Tuning an antibody against a RimJ/RimL family acetyltransferase

An arginine on one helix of the target, a RimJ/RimL family protein N-acetyltransferase from Thermomonosporaceae, offers an antibody both a positive charge to pair with and a long side chain to lean against. Around it lie a mix of charged and nonpolar helical residues and a glycine-rich loop.

The target sequence: MGTARGFYPGPMRTLSTARLELRSWEEGFEDDLFRLSSDERMMRFIGDGRPWSRERTAERHQACLRHWEQYGFGWRGIFDRGDFAGVAALNRLGTKVPGIEEDAIEIGWWVAPEAWGRGLATETALALRDDAFGELGAQRLAARYQPGNEASGRIMVKIGMRAYGDTVGTAGEPVRVCELRRADWEALRP

The starting antibody Fv: VH: EVQLVQSGAEVKKPGASVKVSCKASGYNILIFFMHWVRQAPGQGLEWIGYINADNGIKTYRRKFQGRVTMTADTSTSTVYMELSSLRSEDTAVYYCAREGESAFEFDYWGQGTLVTVSS VL: DVQVTQSPSSLSASVGDRVTITCRSSQSIRKNNNIDYLSWYLHKPGKAPQLLIYEASKRFSGVPDRFSGSGSGTDFTLTISSLQPEDFATYYCQQYYSDTFTFGQGTKVEIK

Computed backbone of the complex, before any changes:
């Protein structure tokens, strides 16, 4: 299966912000991903809260590559002046949130702990939001986070999202869901 | 590096309005909430509310609802707070303060603007 | 609204002294993530306030390590291990729990 035949938005497109380049996921990002996924501070509010093994990281890395191949968009590496600083995530929502259509786009971000405090997560989130609606033609964004991750919840408010509901993640963890509809995104634009 | 520079002192009569400016430099005002906090003579700090400069959405403390208006001009990186129907108890130093990325702390503040309300 | 009360209201101290200031909230401010959103600021008249501590115990970037924060729930402490001339100021705690930011009334640290 796959996306609609003929949709191909340009898999090598880099998104730019004032400070960041958001580069399409590449074979060479696995070690960078592992540096994040092996850090307790990074993983505290992801899944069961435990750092990933290299094997689990490799599975996610391959899934990132497959998503790009299948849909022509996906996770990106965040680069701050050439240094890997995190992950900028757009992906198909699928069946993760009952009540939201499967072709909605899920938005997320991981910023390396040594880069926290600089607003990079919000800068990334704004760029991803605008790309999802503007370039990818999304009708709705969804974001998922664990309720204890107040900083991520605050970012979702910053980018114009509203509370949608609660669900449960793959590890059985509580997950809060926020959404943003295209019409509301259009109303936010000055 | 981050700086918040506020407009100068104001003297107003009761019933008037005041508009205080806060010009930000060293960062993008679209990515941090901007709060306003005041300090009346001999008193502690009192939170007023905040604005999201990216989309203009505001949250005001209930005490100020209906009298305060916050706006942002992204082209000049400036946030404004206007307080109307001034009373003598509105005499205070008014500060802008940026909410940090960790949420719920104010990591950088302006130098303050004294607003005096007197007959 | 959750209120926070500082103690003492003022104190006199000499350079080199260890200083402790307490902040007590009217109810626990510990969130279900086990984080207390409790911050400490230093303020001198005519100057911008300066963030010292956030999340009860985390030192803000550039703040000297003589400043430390501790406590949880309802009782919080700011400690200055060895007071310096630039530390004579008024100190405020500030909380966030649900929908309102509130500040303590301040603690003035004066030269003995």
């Amino acid at each position: 299966m796959g996306t609609a035949r003929g949709f191909y938005p340009g898999p090598m497109r880099t998104l730019s912000t004032a400070r960041l380049e958001l580069r399409s996921w590449e074979e060479g990002f696995e070690d960078d991903l592992f540096r994040l996924s092996s850090d307790e501070r990074m993983m505290r509010f992801i899944g069961d809260g435990r750092p990933w093994s290299r094997e689990r990281t490799a599975e996610r890395h391959q899934a990132c590559l497959r998503h790009w191949e299948q849909y022509g968009f996906g996770w990106r590496g965040i680069f701050d002046r050439g240094d890997f600083a995190g992950v900028a995530a757009l992906n198909r929502l699928g069946t993760k949130v009952p009540g939201i259509e499967e072709d909605a786009i899920e938005i997320g971000w991981w910023v390396a702990p040594e880069a926290w405090g600089r607003g990079l997560a919000t800068e990334t989130a704004l760029a991803l939001r605008d790309d999802a609606f503007g370039e990818l033609g999304a009708q709705r964004l969804a974001a998922r986070y664990q309720p204890g991750n107040e900083a991520s919840g605050r970012i979702m408010v910053k980018i114009g999202m509203r509370a949608y509901g609660d669900t449960v993640g793959t590890a059985g963890e509580p997950v809060r869901v926020c959404e943003l509809r295209r019409a509301d995104w259009e109303a936010l634009r000055p | 590096e981050v700086q918040l520079v506020q407009s100068g002192a104001e003297v107003k009569k009761p019933g008037a309005s005041v508009k205080v400016s806060c010009k930000a430099s060293g960062y993008n005002i679209l990515i941090f909430f901007m709060h306003w906090v005041r300090q009346a003579p001999g008193q502690g700090l009192e939170w007023i509310g905040y604005i999201n400069a990216d989309n203009g959405i505001k949250t005001y403390r209930r005490k100020f609802q209906g009298r305060v208006t916050m706006t942002a001009d992204t082209s000049t990186s400036t946030v404004y707070m206007e307080l109307s129907s001034l009373r003598s108890e509105d005499t205070a130093v008014y500060y802008c303060a940026r909410e940090g990325e960790s949420a719920f702390e104010f990591d950088y503040w302006g130098q303050g603007t004294l607003v005096t309300v007197s007959s | 609204d959750v209120q926070v009360t500082q103690s003492p209201s003022s104190l006199s101290a000499s350079v080199g002294d260890r200083v402790t200031i307490t902040c007590r909230s009217s109810q626990s401010i510990r969130k279900n993530n086990n984080i207390d959103y409790l911050s400490w600021y230093l303020h001198k008249p005519g100057k911008a306030p300066q963030l010292l501590i956030y999340e009860a115990s985390k030192r803000f970037s550039g703040v000297p390590d003589r400043f430390s924060g501790s406590g949880s729930g309802t009782d919080f402490t700011l400690t200055i291990s060895s007071l310096q001339p630039e530390d004579f100021a008024t100190y405020y705690c500030q909380q966030y729990y649900s929908d309102t930011f509130t500040f303590g009334q301040g603690t003035k640290v004066e030269i003995k």

Numbering runs sequentially along each chain. All structures and effects of sequence changes here are computed predictions, with nothing measured.

That arginine is target R154, and it starts out between heavy-chain F33, E99, A103 and F104. Nearby, heavy-chain E101 hydrogen-bonds to the glycine-rich loop, and light-chain K31 pairs with target E150. Each round alters the best design so far, called the parent sequence, and is judged against it.

Round 1 introduces heavy-chain I31Q, and predicted affinity is severely compromised. The isoleucine, in CDR-H1, rests against target G119 and T122 while its backbone hydrogen-bonds to target K158. The variant cannot be placed reliably, so its contacts are unknown, but a polar amide may be a poor replacement for hydrocarbon here. Isoleucine stays.

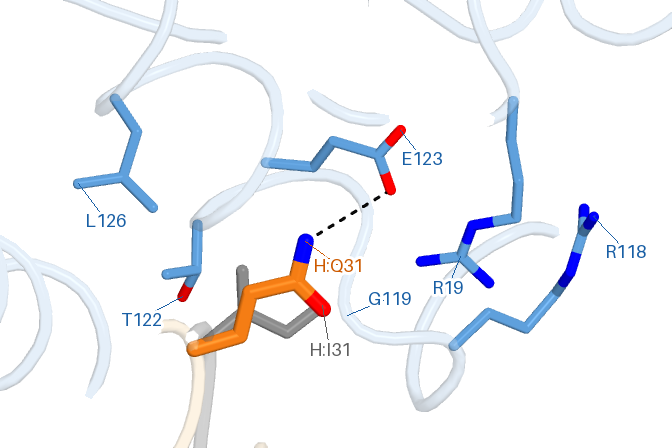
Heavy-chain I31Q, with the old side chain in gray, the new one in orange, and target residues including G119, T122 and E123 in blue. Here and below, any dashes link polar atoms that lie close in one sampled model; only those that persist from model to model count as bonds in the text.

In round 2, the effect of heavy-chain N52F on modelled target engagement is a large improvement. This CDR-H2 asparagine hydrogen-bonds to the backbone of target K158, whereas phenylalanine lies against that residue, and heavy-chain N55 takes over the backbone bond. The interface seems to gain nonpolar packing while keeping its polar link, though heavy-chain A103 loses its packing against target R154. The substitution joins the parent sequence.

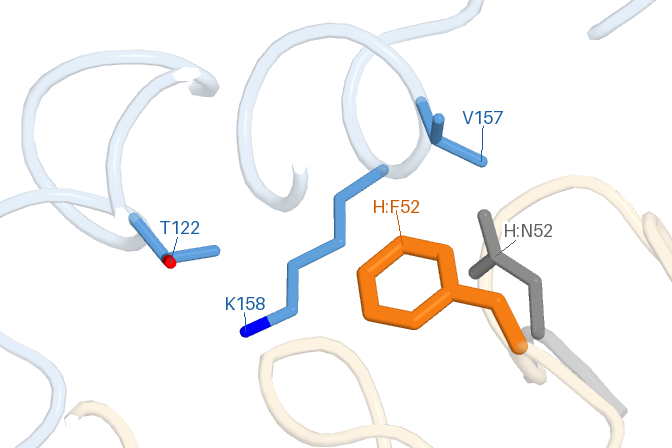
Heavy-chain N52F beside target T122, V157 and K158.

For round 3's heavy-chain I31V variant, the predicted verdict is an equivalent binder. Valine keeps the backbone bond to target K158 and the contact with target T122, trading target G119 for E123. A smaller branched hydrocarbon apparently serves where glutamine does not. With nothing gained, isoleucine remains.

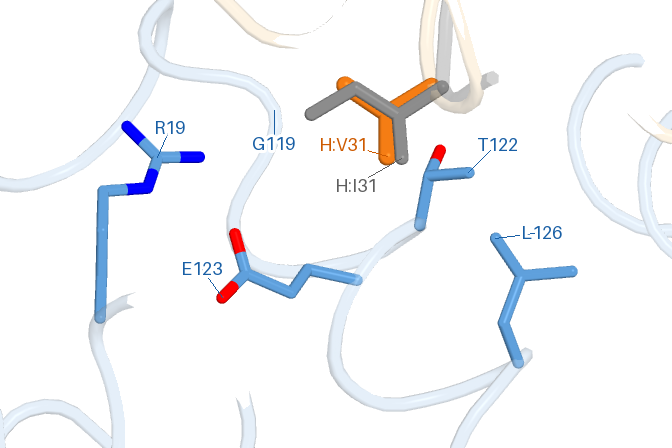
Heavy-chain I31V near target G119, T122 and E123.

Introduced in round 4, light-chain N32D leaves predicted affinity about the same. Neither side chain at this CDR-L1 position makes lasting contact with the target, which probably explains why the added charge matters little. It is not adopted.

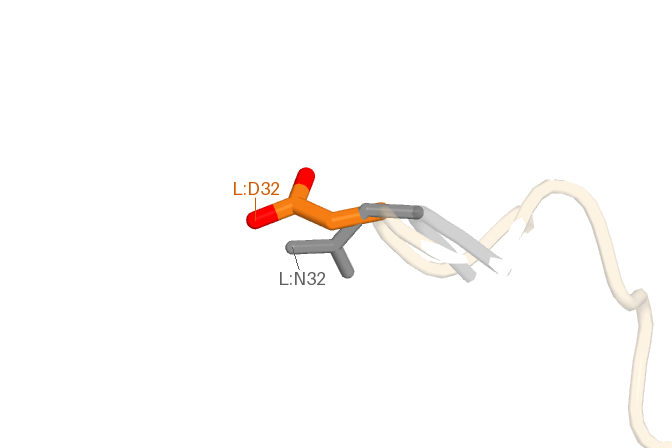
Light-chain N32D, with no target residue close enough to draw.

In round 5, heavy-chain F33Q+F52W sharply reduces modelled engagement. In the parent sequence, heavy-chain F33 of CDR-H1 spans target R154, V157 and K158, and heavy-chain F52 meets that same lysine. No dependable arrangement of the complex emerges for the variant. Losing one ring could remove packing, and enlarging the other could crowd the site, but these effects cannot be separated. Both are dropped.

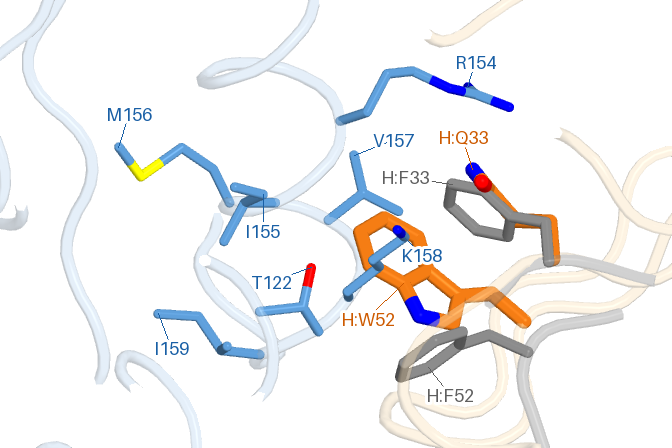
Heavy-chain F33Q+F52W laid onto the earlier design's pose, near target R154, V157 and K158.

Round 6's variant, light-chain T100I, is predicted to be an equivalent binder. This CDR-L3 position has no persistent target contact as threonine or isoleucine, so the extra hydrocarbon presumably has nothing to cover. Threonine stays.

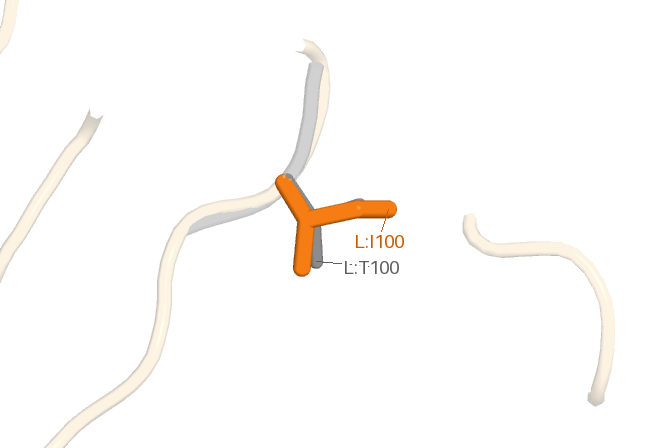
Light-chain T100I, with no target residue within drawing range.

Round 7 brings in heavy-chain F33W+A103W, and expected affinity falls steeply. Beforehand, the phenylalanine covers target R154, V157 and K158, while the CDR-H3 alanine sits against target E150. Afterwards, the antibody's placement is too uncertain to read contacts from. Tryptophan may be too bulky at either position or both, and the pair is discarded.

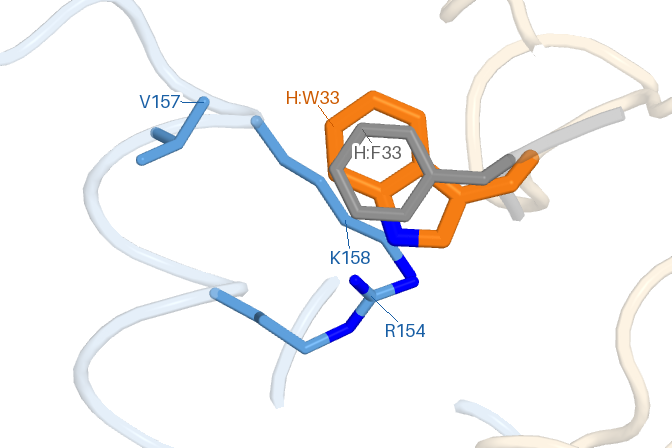
Heavy-chain F33W beside target R154, V157 and K158.

In round 8, the effect of heavy-chain E99Q is reduced engagement in the model. The CDR-H3 glutamate forms a salt bridge with target R154, whereas glutamine only grazes it. Because the two side chains are nearly the same size, the lost negative charge is the likely cause. Glutamate is retained.

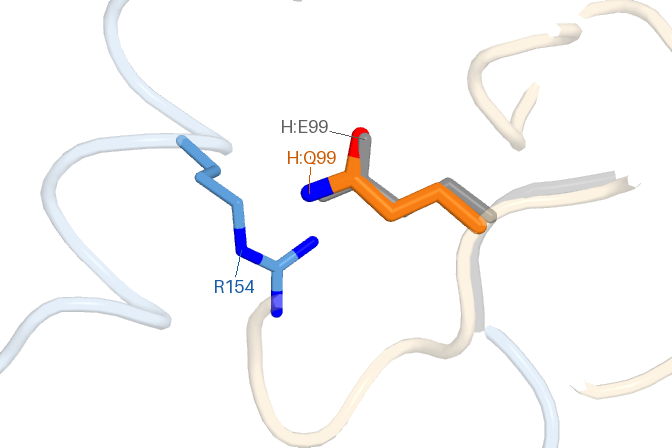
Heavy-chain E99Q next to target R154.

For heavy-chain D54E in round 9, the predicted verdict is an improved binder. Both acids form a salt bridge from CDR-H2 to target R129, but glutamate, one carbon longer, also lies against target L126. Heavy-chain I57 gains contact with target L188 too. The added packing appears to outweigh a close approach to the like charge of target D130, and the variant becomes the parent sequence.

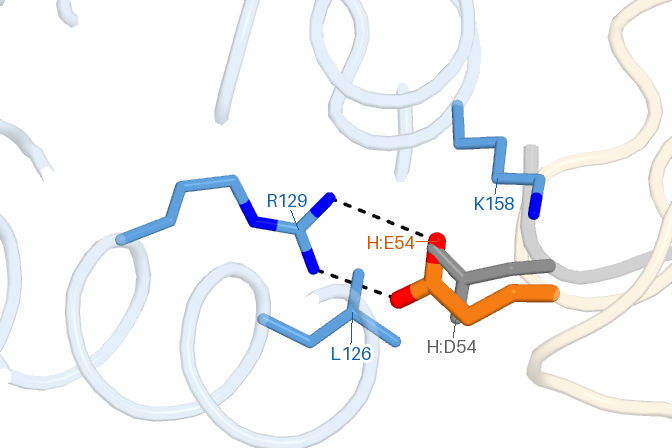
Heavy-chain D54E among target L126, R129 and K158.

Introduced in round 10, heavy-chain F33M+E54D greatly weakens predicted affinity. Methionine reaches target R154, V157 and K158 just as the ring does, while aspartate keeps the bridge to target R129 but gives up target L126. Contacts gained by heavy-chain E101 and A103 do not compensate. Undoing the previous round probably contributes, and a flexible methionine may fit less snugly than a flat ring, but its share is unknown. Neither is kept.

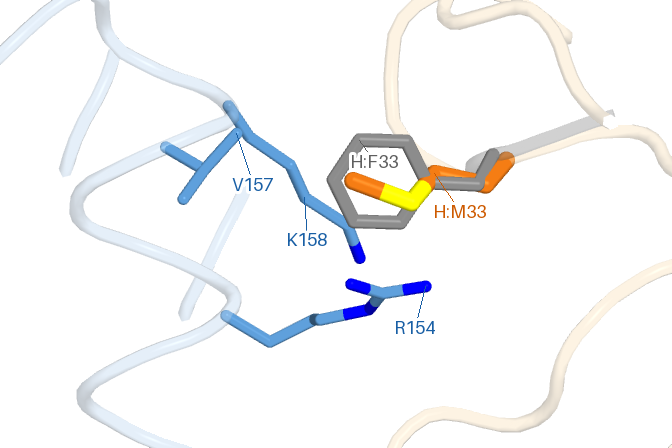
Heavy-chain F33M beside target R154, V157 and K158.

In round 11, heavy-chain I57V leaves modelled engagement comparable to the parent sequence. Shortening this CDR-H2 side chain exchanges its contact with target L188 for a faint brush with target V157, suggesting that the former contributes little. Isoleucine stays.

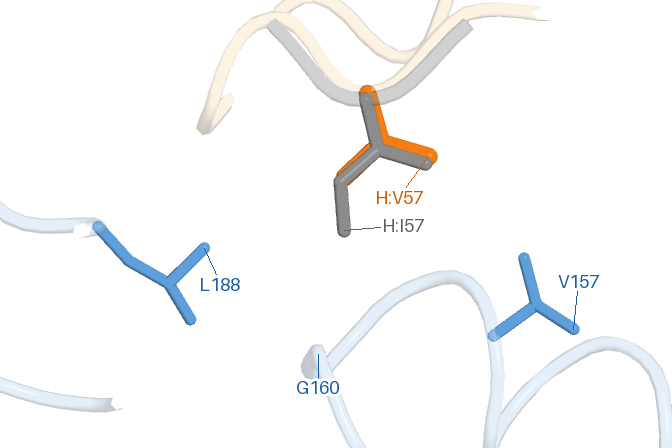
Heavy-chain I57V near target V157, G160 and L188.

Round 12's heavy-chain I57L variant is predicted to bind about equally well. Leucine settles against target V157 instead of L188, apparently swapping one nonpolar contact for another of similar worth. The parent sequence is unchanged.

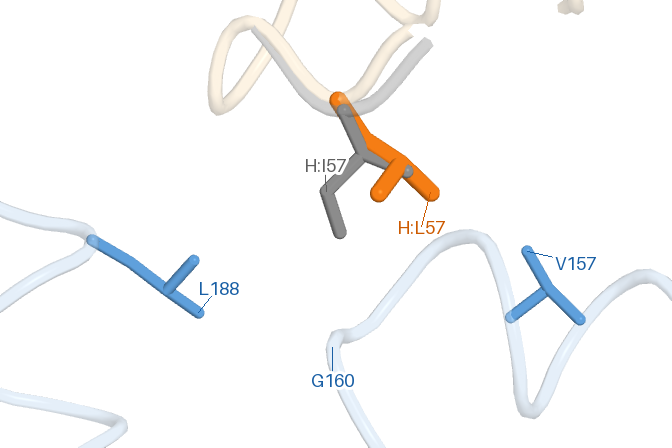
Heavy-chain I57L near target V157, G160 and L188.

With heavy-chain F52I in round 13, predicted affinity is conserved. Isoleucine keeps the contact with target K158 and adds target V157, and heavy-chain E54 no longer sits close to target D130. This suggests that round 2's gain reflects hydrophobic packing and does not require an aromatic ring. Phenylalanine nevertheless remains.

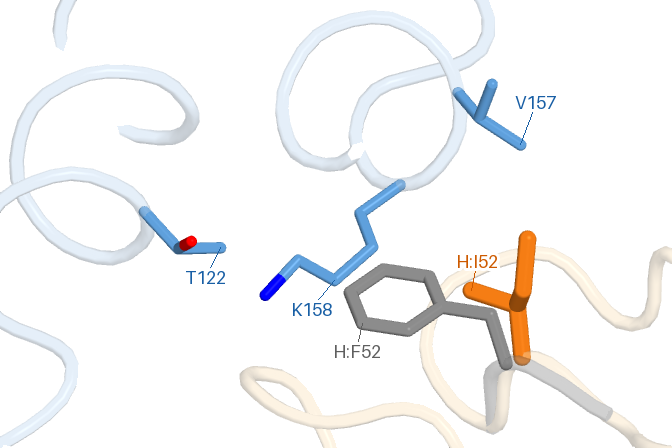
Heavy-chain F52I beside target T122, V157 and K158.

In round 14, the effect of heavy-chain F52L+A103G on computed engagement is a large reduction. Leucine still meets target K158, but glycine loses alanine's light touch on target E150, A151 and R154. Heavy-chain I57 also leaves target L188, and heavy-chain E54 moves away from target D130. Since isoleucine is tolerated at heavy-chain position 52, glycine loosening CDR-H3 is a plausible explanation, though leucine's different shape could also matter. Both are set aside.

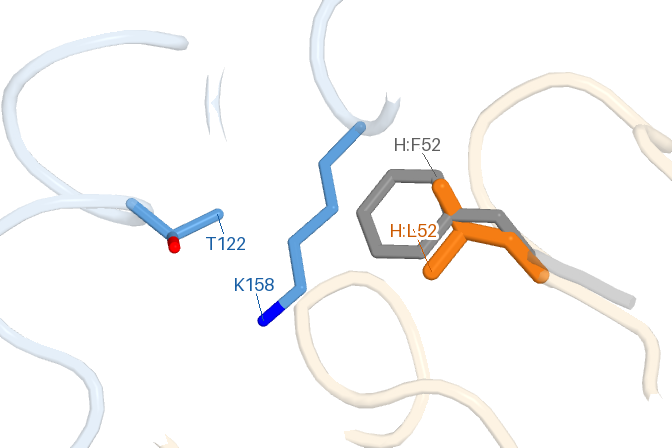
Heavy-chain F52L beside target T122 and K158.

For round 15's heavy-chain A103P+F104Y, the predicted verdict is an improved binder. Proline nestles against target E150, A151 and R154, which alanine only skims. Tyrosine preserves phenylalanine's contacts with target E150 and R154 and adds a hydrogen bond to that glutamate. A stiffer, better-fitting loop and the new hydroxyl could each help, but neither is tested alone. Both are carried forward.

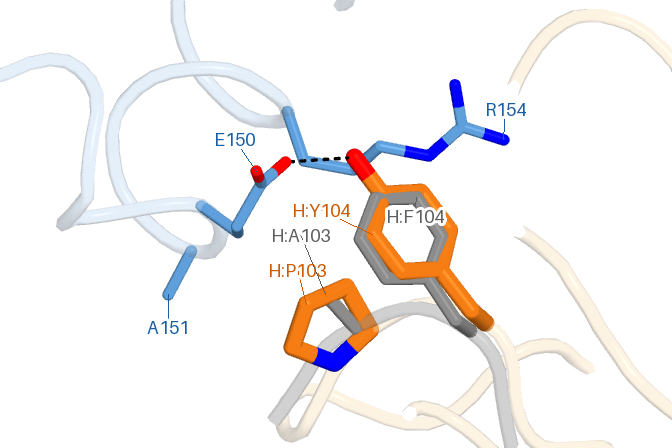
Heavy-chain A103P+F104Y with target E150, A151 and R154.

The best design overall carries heavy-chain N52F+D54E+A103P+F104Y. It is predicted to bind far better than the starting antibody, with a confidently modelled interface.

Its sequence: VH: EVQLVQSGAEVKKPGASVKVSCKASGYNILIFFMHWVRQAPGQGLEWIGYIFAENGIKTYRRKFQGRVTMTADTSTSTVYMELSSLRSEDTAVYYCAREGESPYEFDYWGQGTLVTVSS VL: DVQVTQSPSSLSASVGDRVTITCRSSQSIRKNNNIDYLSWYLHKPGKAPQLLIYEASKRFSGVPDRFSGSGSGTDFTLTISSLQPEDFATYYCQQYYSDTFTFGQGTKVEIK

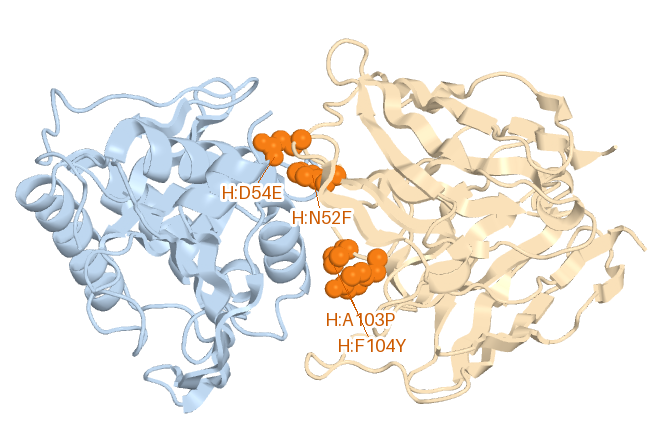
The whole final complex, with the target in pale blue, the binder in pale orange, and side chains that differ from the start as orange spheres.

The predictions favor a binder that covers the target helix around R154, V157 and K158 with nonpolar side chains and meets the site's arginines with acids. On the heavy chain, that means phenylalanine at 33, phenylalanine or isoleucine at 52, and isoleucine or valine at 31, beside target T122. Heavy-chain E99 supplies the charge for target R154, and heavy-chain E54 has the length to reach both target R129 and L126. Heavy-chain P103 and Y104 are favored as a pair around target E150. Heavy-chain E101 and light-chain K31, N33 and Y37 also contact the target, though their importance is untested.

The predictions argue against glutamine at heavy-chain 31 or 99. Every pair that replaces heavy-chain F33, or puts tryptophan or glycine at heavy-chain 103, also fares much worse, although no single substitution in those pairs can be blamed. Swapping similar hydrocarbons at heavy-chain 57, or making the changes tried at light-chain 32 and 100, leaves predicted binding about where it is.